The target is a DUF1877 domain-containing protein from Blastopirellula marina.

Target sequence: MGVRASLTEISPDAFEQIASGGEPELKDGKRHALDKAWYDYYWMTGSGAAPLKKAITGDCLHPQSSQTLEQFYAGSHDYYAGFASPRFVLELANALSGLTYPDLKQTFAENDRELRDYDWEAFQVLQSAYVEAAAAGNGLMILIA

Starting minibinder sequence: MRVVDFRVYLFYVPAADFFSALVTLTIRRADGSEKYIYIYLPRFPGMSLREARRVERRIRVRVREYLRRYADEDVERLERDIREIMRRVVEER

Backbone model:
């Protein structure tokens, strides 16, 4: 069993419903699945690291989500659940599009990690999720368990 | 079709100091492909995180029991029944 992440596109209307306590339409949202590799982005620091951590966290719709995220990475909580607004998705899509293979390799090296092929492939999925969602004008629902 | 996994997630929504709950189902189709179903219960009243965790656990238990007995192929009934389970757990808290 490995940690899996999914980023599922949600419409602007669905995001507004979630944020206001209403009932969102979540049927048939495009799902981007990521393996364990991007799970480590939470702990990374240095050049280029901030967009990676933000991308797997989302907007943090509320302060208690930050507590839940911390508990998840500390091993005392079973999952993370968050949202990225359409505006946040657009901003992150731009930031992630600016990260090249050498940039990511440097970030990994600054964290005493070798960038492997599967790490790069996982990043490309994360980048594509944000870029595609941004092009559609969508937000993202982020589930990590 | 076959339900091969389900998960229960809590969300805290600060705009009105409430929790929401999400049940996700992973369905394996006959052709081996997977379908993902999202059943969202909006806002339930502000409560402590500890209370919300109890609600989450009850949802998980009752959904598991329901799925163990579920033999139908009607996805709309599946969604409707699970949403009702979630609603009742929140109302009973």
């Amino acid at each position: 069993m490995g940690v899996r992440a999914s980023l599922t596109e949600i419409s602007p209307d669905a995001f507004e419903q979630i944020a206001s306590g209403g009932e969102p339409e979540l049927k048939d949202g495009k799902r981007h699945a990521l393996d364990k590799a991007w799970y480590d982005y939470y702990w990374m620091t240095g050049s280029g690291a901030a967009p990676l951590k933000k991308a797997i966290t989302g907007d943090c719709l509320h302060p208690q989500s930050s507590q839940t995220l911390e508990q998840f990475y500390a091993g005392s909580h079973d999952y993370y659940a968050g949202f990225a607004s359409p505006r946040f998705v657009l901003e992150l899509a731009n930031a992630l599009s600016g990260l090249t293979y050498p940039d990511l390799k440097q970030t990994f090296a600054e964290n005493d990690r070798e960038l492997r092929d599967y790490d790069w492939e996982a990043f490309q999925v994360l980048q594509s999720a944000y870029v595609e969602a941004a092009a559609a004008g969508n937000g993202l629902m982020i589930l990590i368990a | 079709m076959r339900v091969v996994d389900f998960r229960v997630y809590l969300f805290y929504v600060p705009a009105a100091d409430f929790f929401s709950a999400l049940v996700t189902l992973t369905i394996r189709r006959a052709d081996g492909s997977e379908k993902y179903i999202y059943i969202y219960l909006p806002r339930f009243p502000g409560m402590s995180l500890r209370e919300a965790r109890r609600v989450e656990r009850r949802i998980r238990v009752r959904v598991r029991e329901y799925l163990r007995r579920y033999a139908d192929e009607d996805v709309e009934r599946l969604e409707r029944d699970i949403r009702e389970i979630m609603r009742r757990v929140v109302e009973e808290r």

All structures and binding changes described here are computational predictions, not experimental observations.

## Candidate 1: A15S

The starting design is the first template. Its loop residue A15 has no lasting contact with the target. What does A15S do?

Prediction: Binding is essentially unchanged in the model, and the template stays. Serine makes no lasting contact either, so its hydroxyl apparently finds no partner.

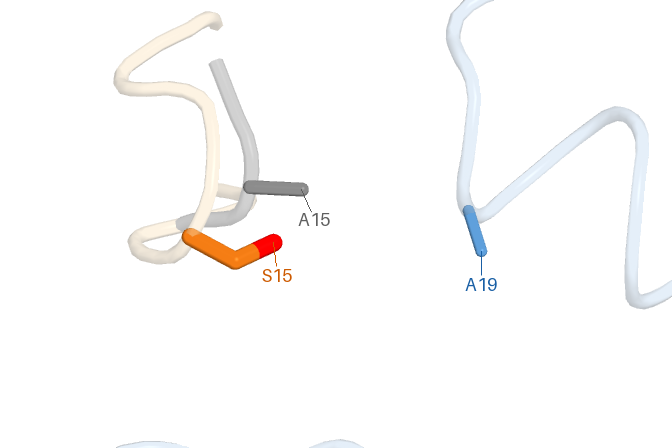
A15S near target A19, with the old side chain gray, the new one orange and target residues blue. Dashes in these pictures mark polar contacts in a single prediction; the description keeps to bonds found in a majority of the models.

## Candidate 2: Y38R

Y38, on the binder's third strand, hydrogen-bonds to target T8 and lies against T8, L26 and M141. How does Y38R fare?

Prediction: It is predicted to bind worse and is dropped. Arginine hydrogen-bonds to the backbone of target L26 but loses the ring's contacts. Although new contacts appear elsewhere, a flexible, charged side chain seems a poor cover for this largely nonpolar patch.

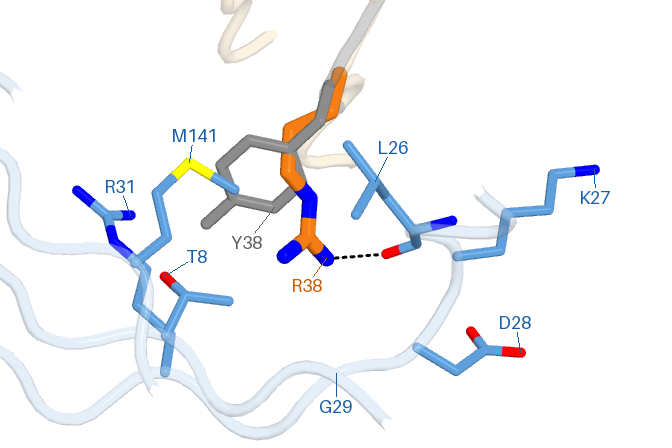
Y38R with target T8, L26, R31 and M141.

## Candidate 3: P42R

The binder's loop residue P42 rests against target G22 and E23. What follows from P42R?

Prediction: The predicted effect is neutral, leaving the template as it is. Arginine touches the same residues without forming a salt bridge to E23, so the added charge seems to go unused.

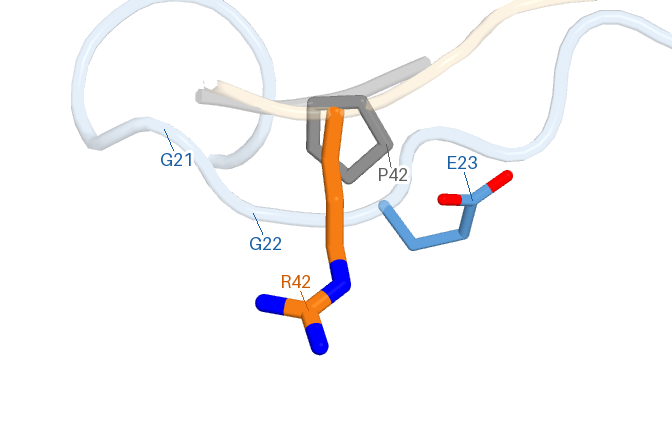
P42R beside target G21, G22 and E23.

## Candidate 4: P42S + R53Q

While binder P42 meets target G22 and E23, R53 in the binder's first helix hydrogen-bonds to target H77. What happens with P42S + R53Q?

Prediction: The pair comes out level and is not kept. S42 touches target G21 and hydrogen-bonds to the G22 backbone, while Q53 loses touch with the target. Either these contacts matter little, or gain and loss cancel.

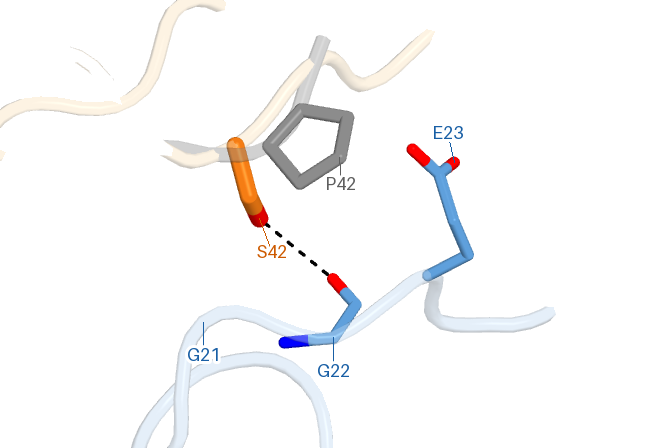
P42S beside target G21, G22 and E23.

## Candidate 5: F11N

F11, on the binder's first strand, sits against target A81 and F83. What is the effect of F11N?

Prediction: This candidate underperforms in silico and is set aside. Asparagine only grazes target H62, S65, A81 and F83, and binder Y12 and L22 each lose a contact. A small polar amide probably cannot fill the hydrophobic space the ring occupied.

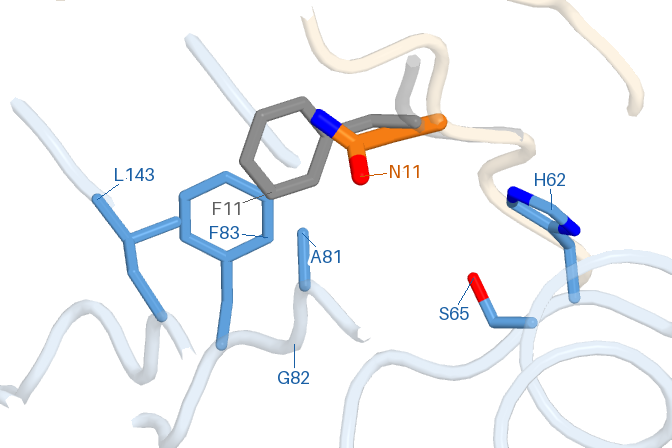
F11N with target H62, S65, A81 and F83.

## Candidate 6: F11Y

F11Y adds a hydroxyl to the binder ring that meets target A81 and F83. How does it compare with the template?

Prediction: It comes out behind in the prediction, so F11 stays. Tyrosine keeps those neighbours and also reaches target G82, M141 and L143, but gains no hydrogen bond. Burying a hydroxyl without a partner may cost more than the wider contact returns.

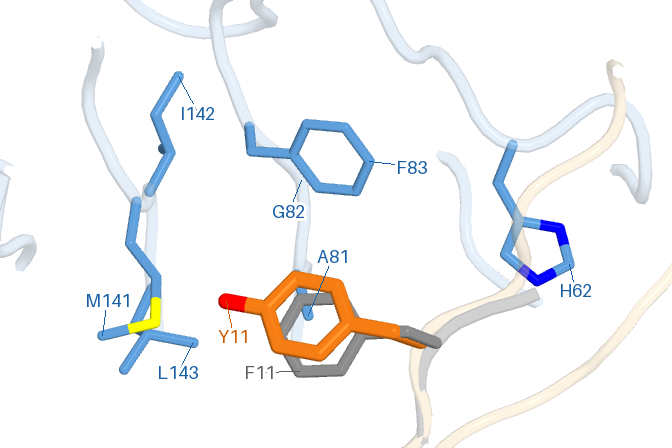
F11Y with target A81, G82, F83, M141 and L143.

## Candidate 7: R7Y

R7, on the binder's first strand, only brushes target A145. What does R7Y bring?

Prediction: There is no appreciable change in predicted binding, and R7 is retained. Tyrosine settles against A145, but an alanine presumably offers too little surface to make a difference.

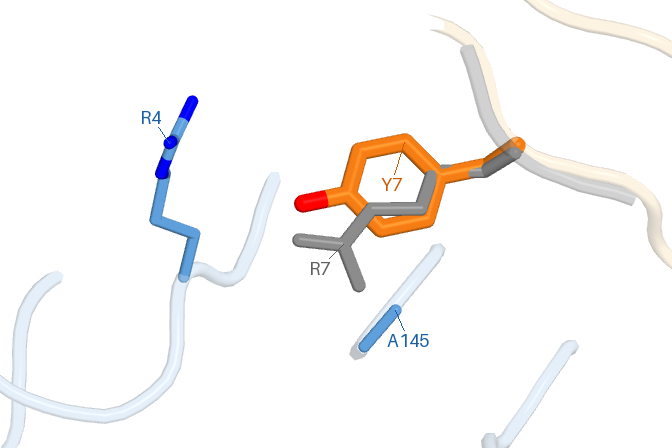
R7Y near target R4 and A145.

## Candidate 8: A15R + T24E

Binder A15 has no regular partner, and T24, on the second strand, lightly touches target L143. How does A15R + T24E do?

Prediction: The pair is predicted to bind better and becomes the template. R15 lies against target L61, and E24 forms a salt bridge with target R31, while binder Y12 and Y38 each give up a contact. Pairing opposite charges is a plausible source of the gain, but neither substitution is tested alone.

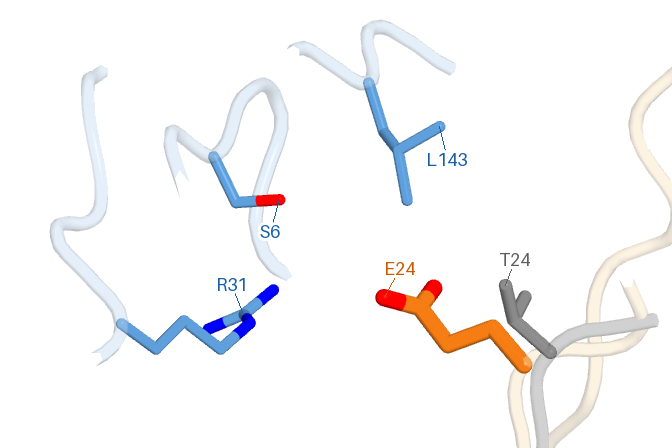
T24E with target S6, R31 and L143.

## Candidate 9: Y9F + R83Q

Y9, on the binder's first strand, nestles against target Y79, A81, L143 and A145. R83, in its second helix, forms a salt bridge with target E23. What comes of Y9F + R83Q?

Prediction: This candidate outperforms the template in silico and replaces it. F9 keeps the tyrosine's neighbours and adds target Y80, while Q83 holds E23 through a hydrogen bond. Other contacts shift, with binder R7 and Y36 gaining hydrogen bonds to target S6 and R31, respectively. Removing a hydroxyl from a mostly nonpolar site may help, though the credit cannot be divided between the substitutions.

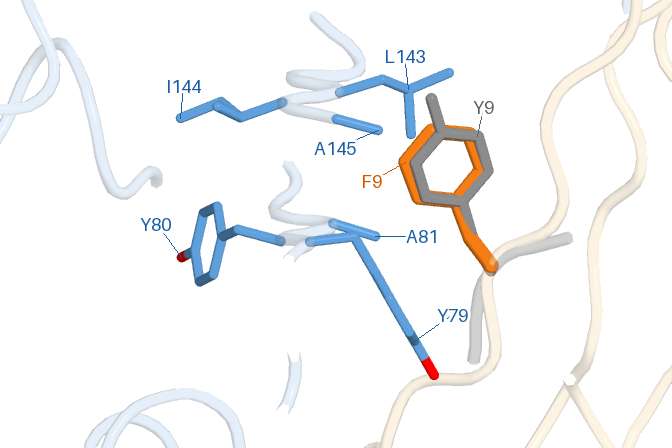
Y9F with target Y79, Y80, A81, L143 and A145.

## Candidate 10: F11Q + E56K

Binder F11 contacts target A81 and F83, and E56, in the first helix, leans on target Y79. What does F11Q + E56K do?

Prediction: The predicted effect is strongly negative, and the pair is discarded. The model cannot place the binder reliably, so no new contacts can be read. Given the result for F11N, exchanging the ring for an amide is a likely cause, but a contribution from K56 cannot be excluded.

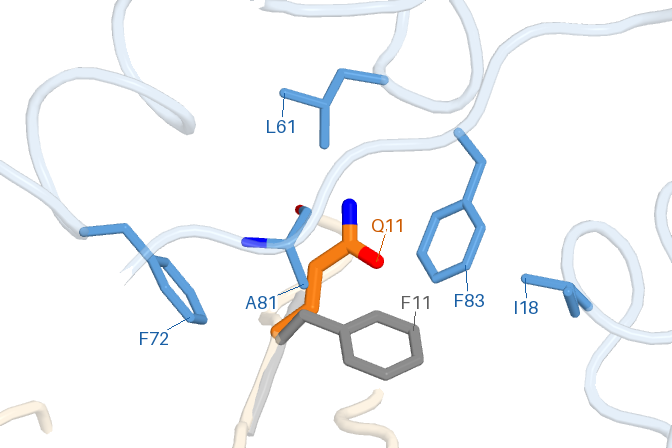
F11Q overlaid on the template's pose, with target I18, L61, F72, A81 and F83.

## Candidate 11: R15V + L22A

In the current template, R15 just grazes target A19, while L22, on the second strand, lies against target M141 and L143. How does R15V + L22A compare?

Prediction: It is predicted to bind much worse and goes no further. V15 still grazes A19, but A22 no longer reaches the target, and contacts rearrange elsewhere. Shortening the leucine probably leaves a gap over a hydrophobic patch, although losing the arginine may also matter.

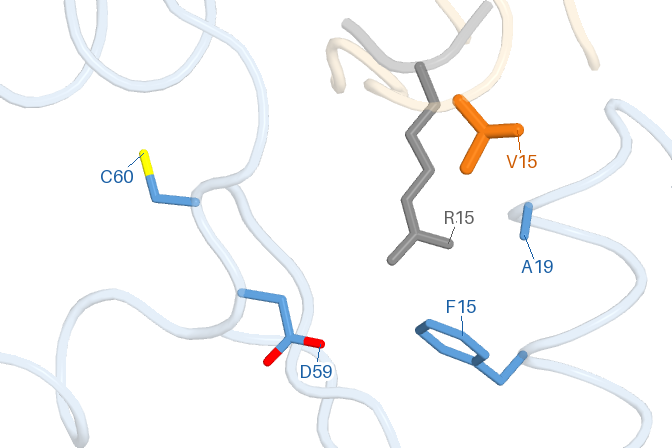
R15V near target F15, A19, D59 and C60.

## Candidate 12: F11W

F11W puts a larger ring system where binder F11 meets target A81 and F83. What is the result?

Prediction: The candidate performs on a par with the template in silico, so phenylalanine remains. Tryptophan keeps both partners, though binder V13, P14 and Q83 each lose a contact. The site evidently has room, suggesting that tyrosine's drawback is its hydroxyl rather than its size.

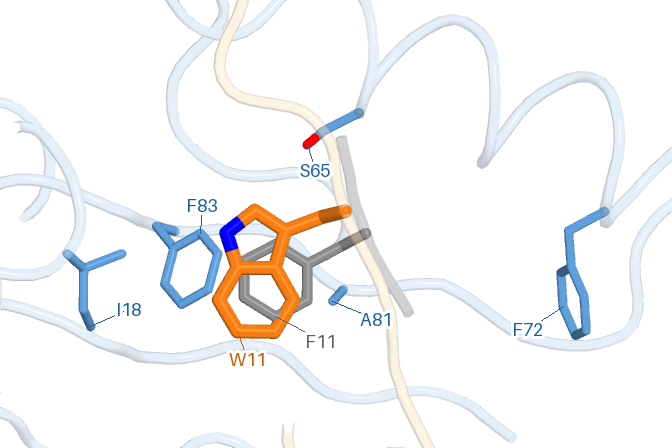
F11W with target I18, F72, A81 and F83.

## Candidate 13: E24Y + R53F

Binder E24 forms a salt bridge with target R31, and binder R53 now hydrogen-bonds to the backbone of target S76. What follows from E24Y + R53F?

Prediction: The pair comes out far behind in the prediction and is not adopted. Y24 keeps only a hydrogen bond to R31, and F53 rests against target H77. Since R53 was replaced without evident harm in candidate 4, the lost salt bridge is the likelier cause, though phenylalanine could bring its own penalty.

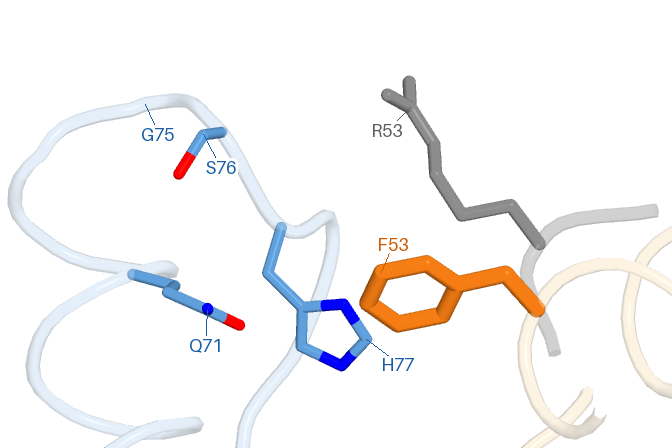
R53F with target Q71, S76 and H77.

## Candidate 14: P14E + R43F

Two binder loop residues change in P14E + R43F: P14 touches target H62, and R43 touches target G21. How does this candidate do?

Prediction: It underperforms in silico, and the template is unchanged. E14 contacts target L61 and H62, whereas F43 has no lasting partner, and several contacts shift along the binder's first strand and the loop after it. Losing proline's rigidity or the contact with G21 could be responsible; the contacts do not settle which.

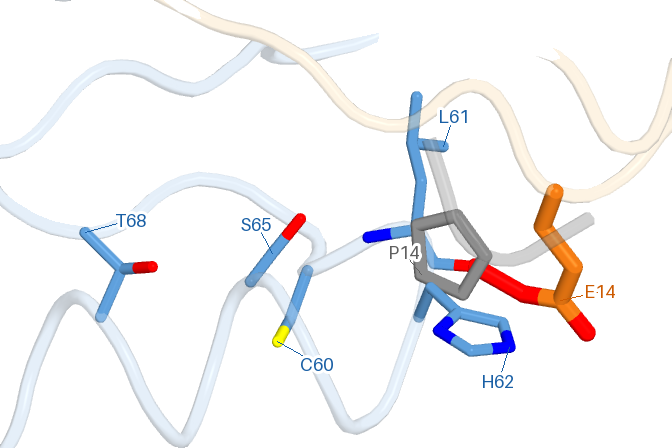
P14E with target C60, L61, H62 and S65.

## Candidate 15: Y38F

Binder Y38 hydrogen-bonds to target T8 and covers L26 and M141. What happens when Y38F removes its hydroxyl?

Prediction: Predicted binding holds steady, and Y38 is kept. Phenylalanine gives up the hydrogen bond but sits against T8, L26 and M141. Together with Y38R, this suggests that the ring matters more than the hydroxyl.

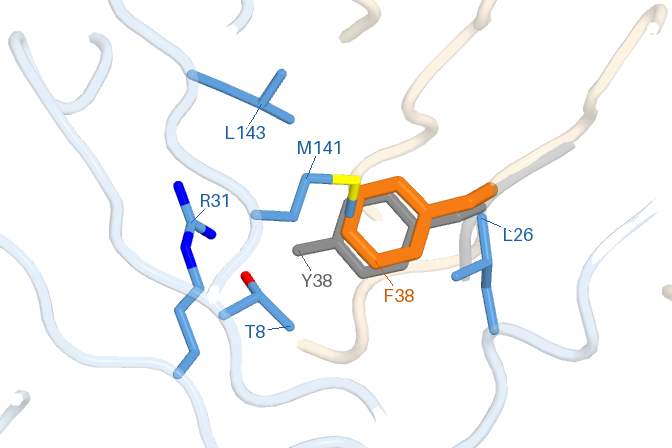
Y38F with target T8, L26 and M141.

## Candidate 16: E56R

Binder E56 leans on target Y79, next to the acidic D78. What does the charge reversal E56R do?

Prediction: It comes out ahead in the prediction and becomes the template. Arginine retains the Y79 contact and adds a salt bridge to D78. Binder F9 also reaches target I144, and loop contacts rearrange. Complementing D78 probably explains the gain, which makes positive charge at position 56 an unlikely explanation for candidate 10.

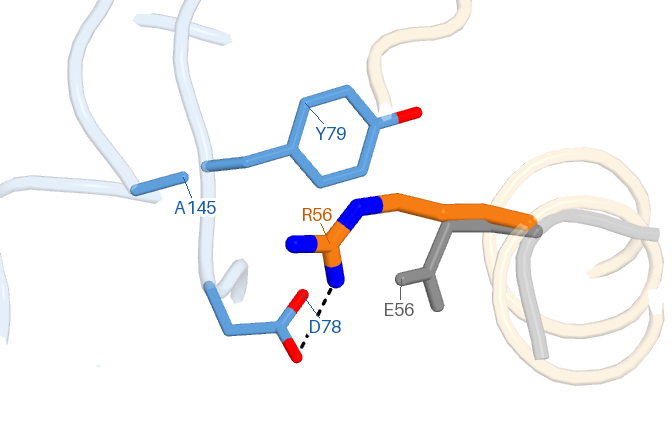
E56R with target D78, Y79 and A145.

## Candidate 17: F9R + A16L

Binder F9 lies among target Y79, Y80, A81, L143, I144 and A145, and the binder's loop residue A16 makes a backbone hydrogen bond to target H62. What is the effect of F9R + A16L?

Prediction: The pair is predicted to bind far worse and is dropped. No dependable arrangement of the complex emerges. Placing a charge in F9's hydrophobic seat is a plausible cause, although the bulkier L16 might also disturb its loop.

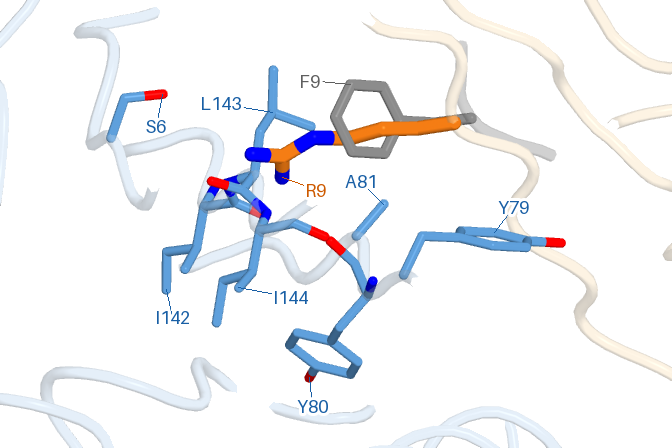
F9R overlaid on the template's pose, with target Y79, Y80, A81, L143 and I144.

## The final design

The best design is candidate 16, which carries Y9F + A15R + T24E + E56R + R83Q. It is predicted to bind far better than the starting design, and its interface is modelled with confidence.

Final sequence: MRVVDFRVFLFYVPRADFFSALVELTIRRADGSEKYIYIYLPRFPGMSLREARRVRRRIRVRVREYLRRYADEDVERLERDIQEIMRRVVEER

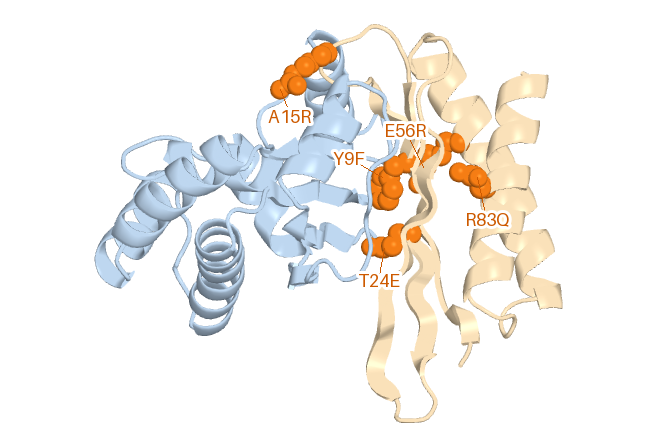
The whole final complex, with the target pale blue, the binder pale orange and side chains that differ from the start as orange spheres.

## What this target wants

The predictions favor a hydrophobic centre set against the target's strands. Binder position 9 does well with phenylalanine, between target Y79 and L143, and the neighbouring L10 hydrogen-bonds to Y79 through its backbone. Position 11 needs phenylalanine or tryptophan against target A81 and F83. Position 38 takes tyrosine or phenylalanine over target L26 and M141, and leucine at 22 appears worth keeping against M141 and L143.

Around this centre, the predictions favor complementary charges: arginine at binder position 56 for target D78 and, on evidence from paired substitutions, glutamate at 24 for target R31. Binder R15, which ends up bridging to target E16, and Q83 are carried along without separate tests. Positions 7 and 42 tolerate the replacements tried.

The changes to avoid, by these predictions, are amides or tyrosine at binder position 11 and arginine at 38. Charge at 9, truncation at 22 and loss of the acid at 24 also look risky, though each accompanies a second substitution. Wider contact alone does not ensure stronger predicted binding; the side chain has to suit the surface it meets.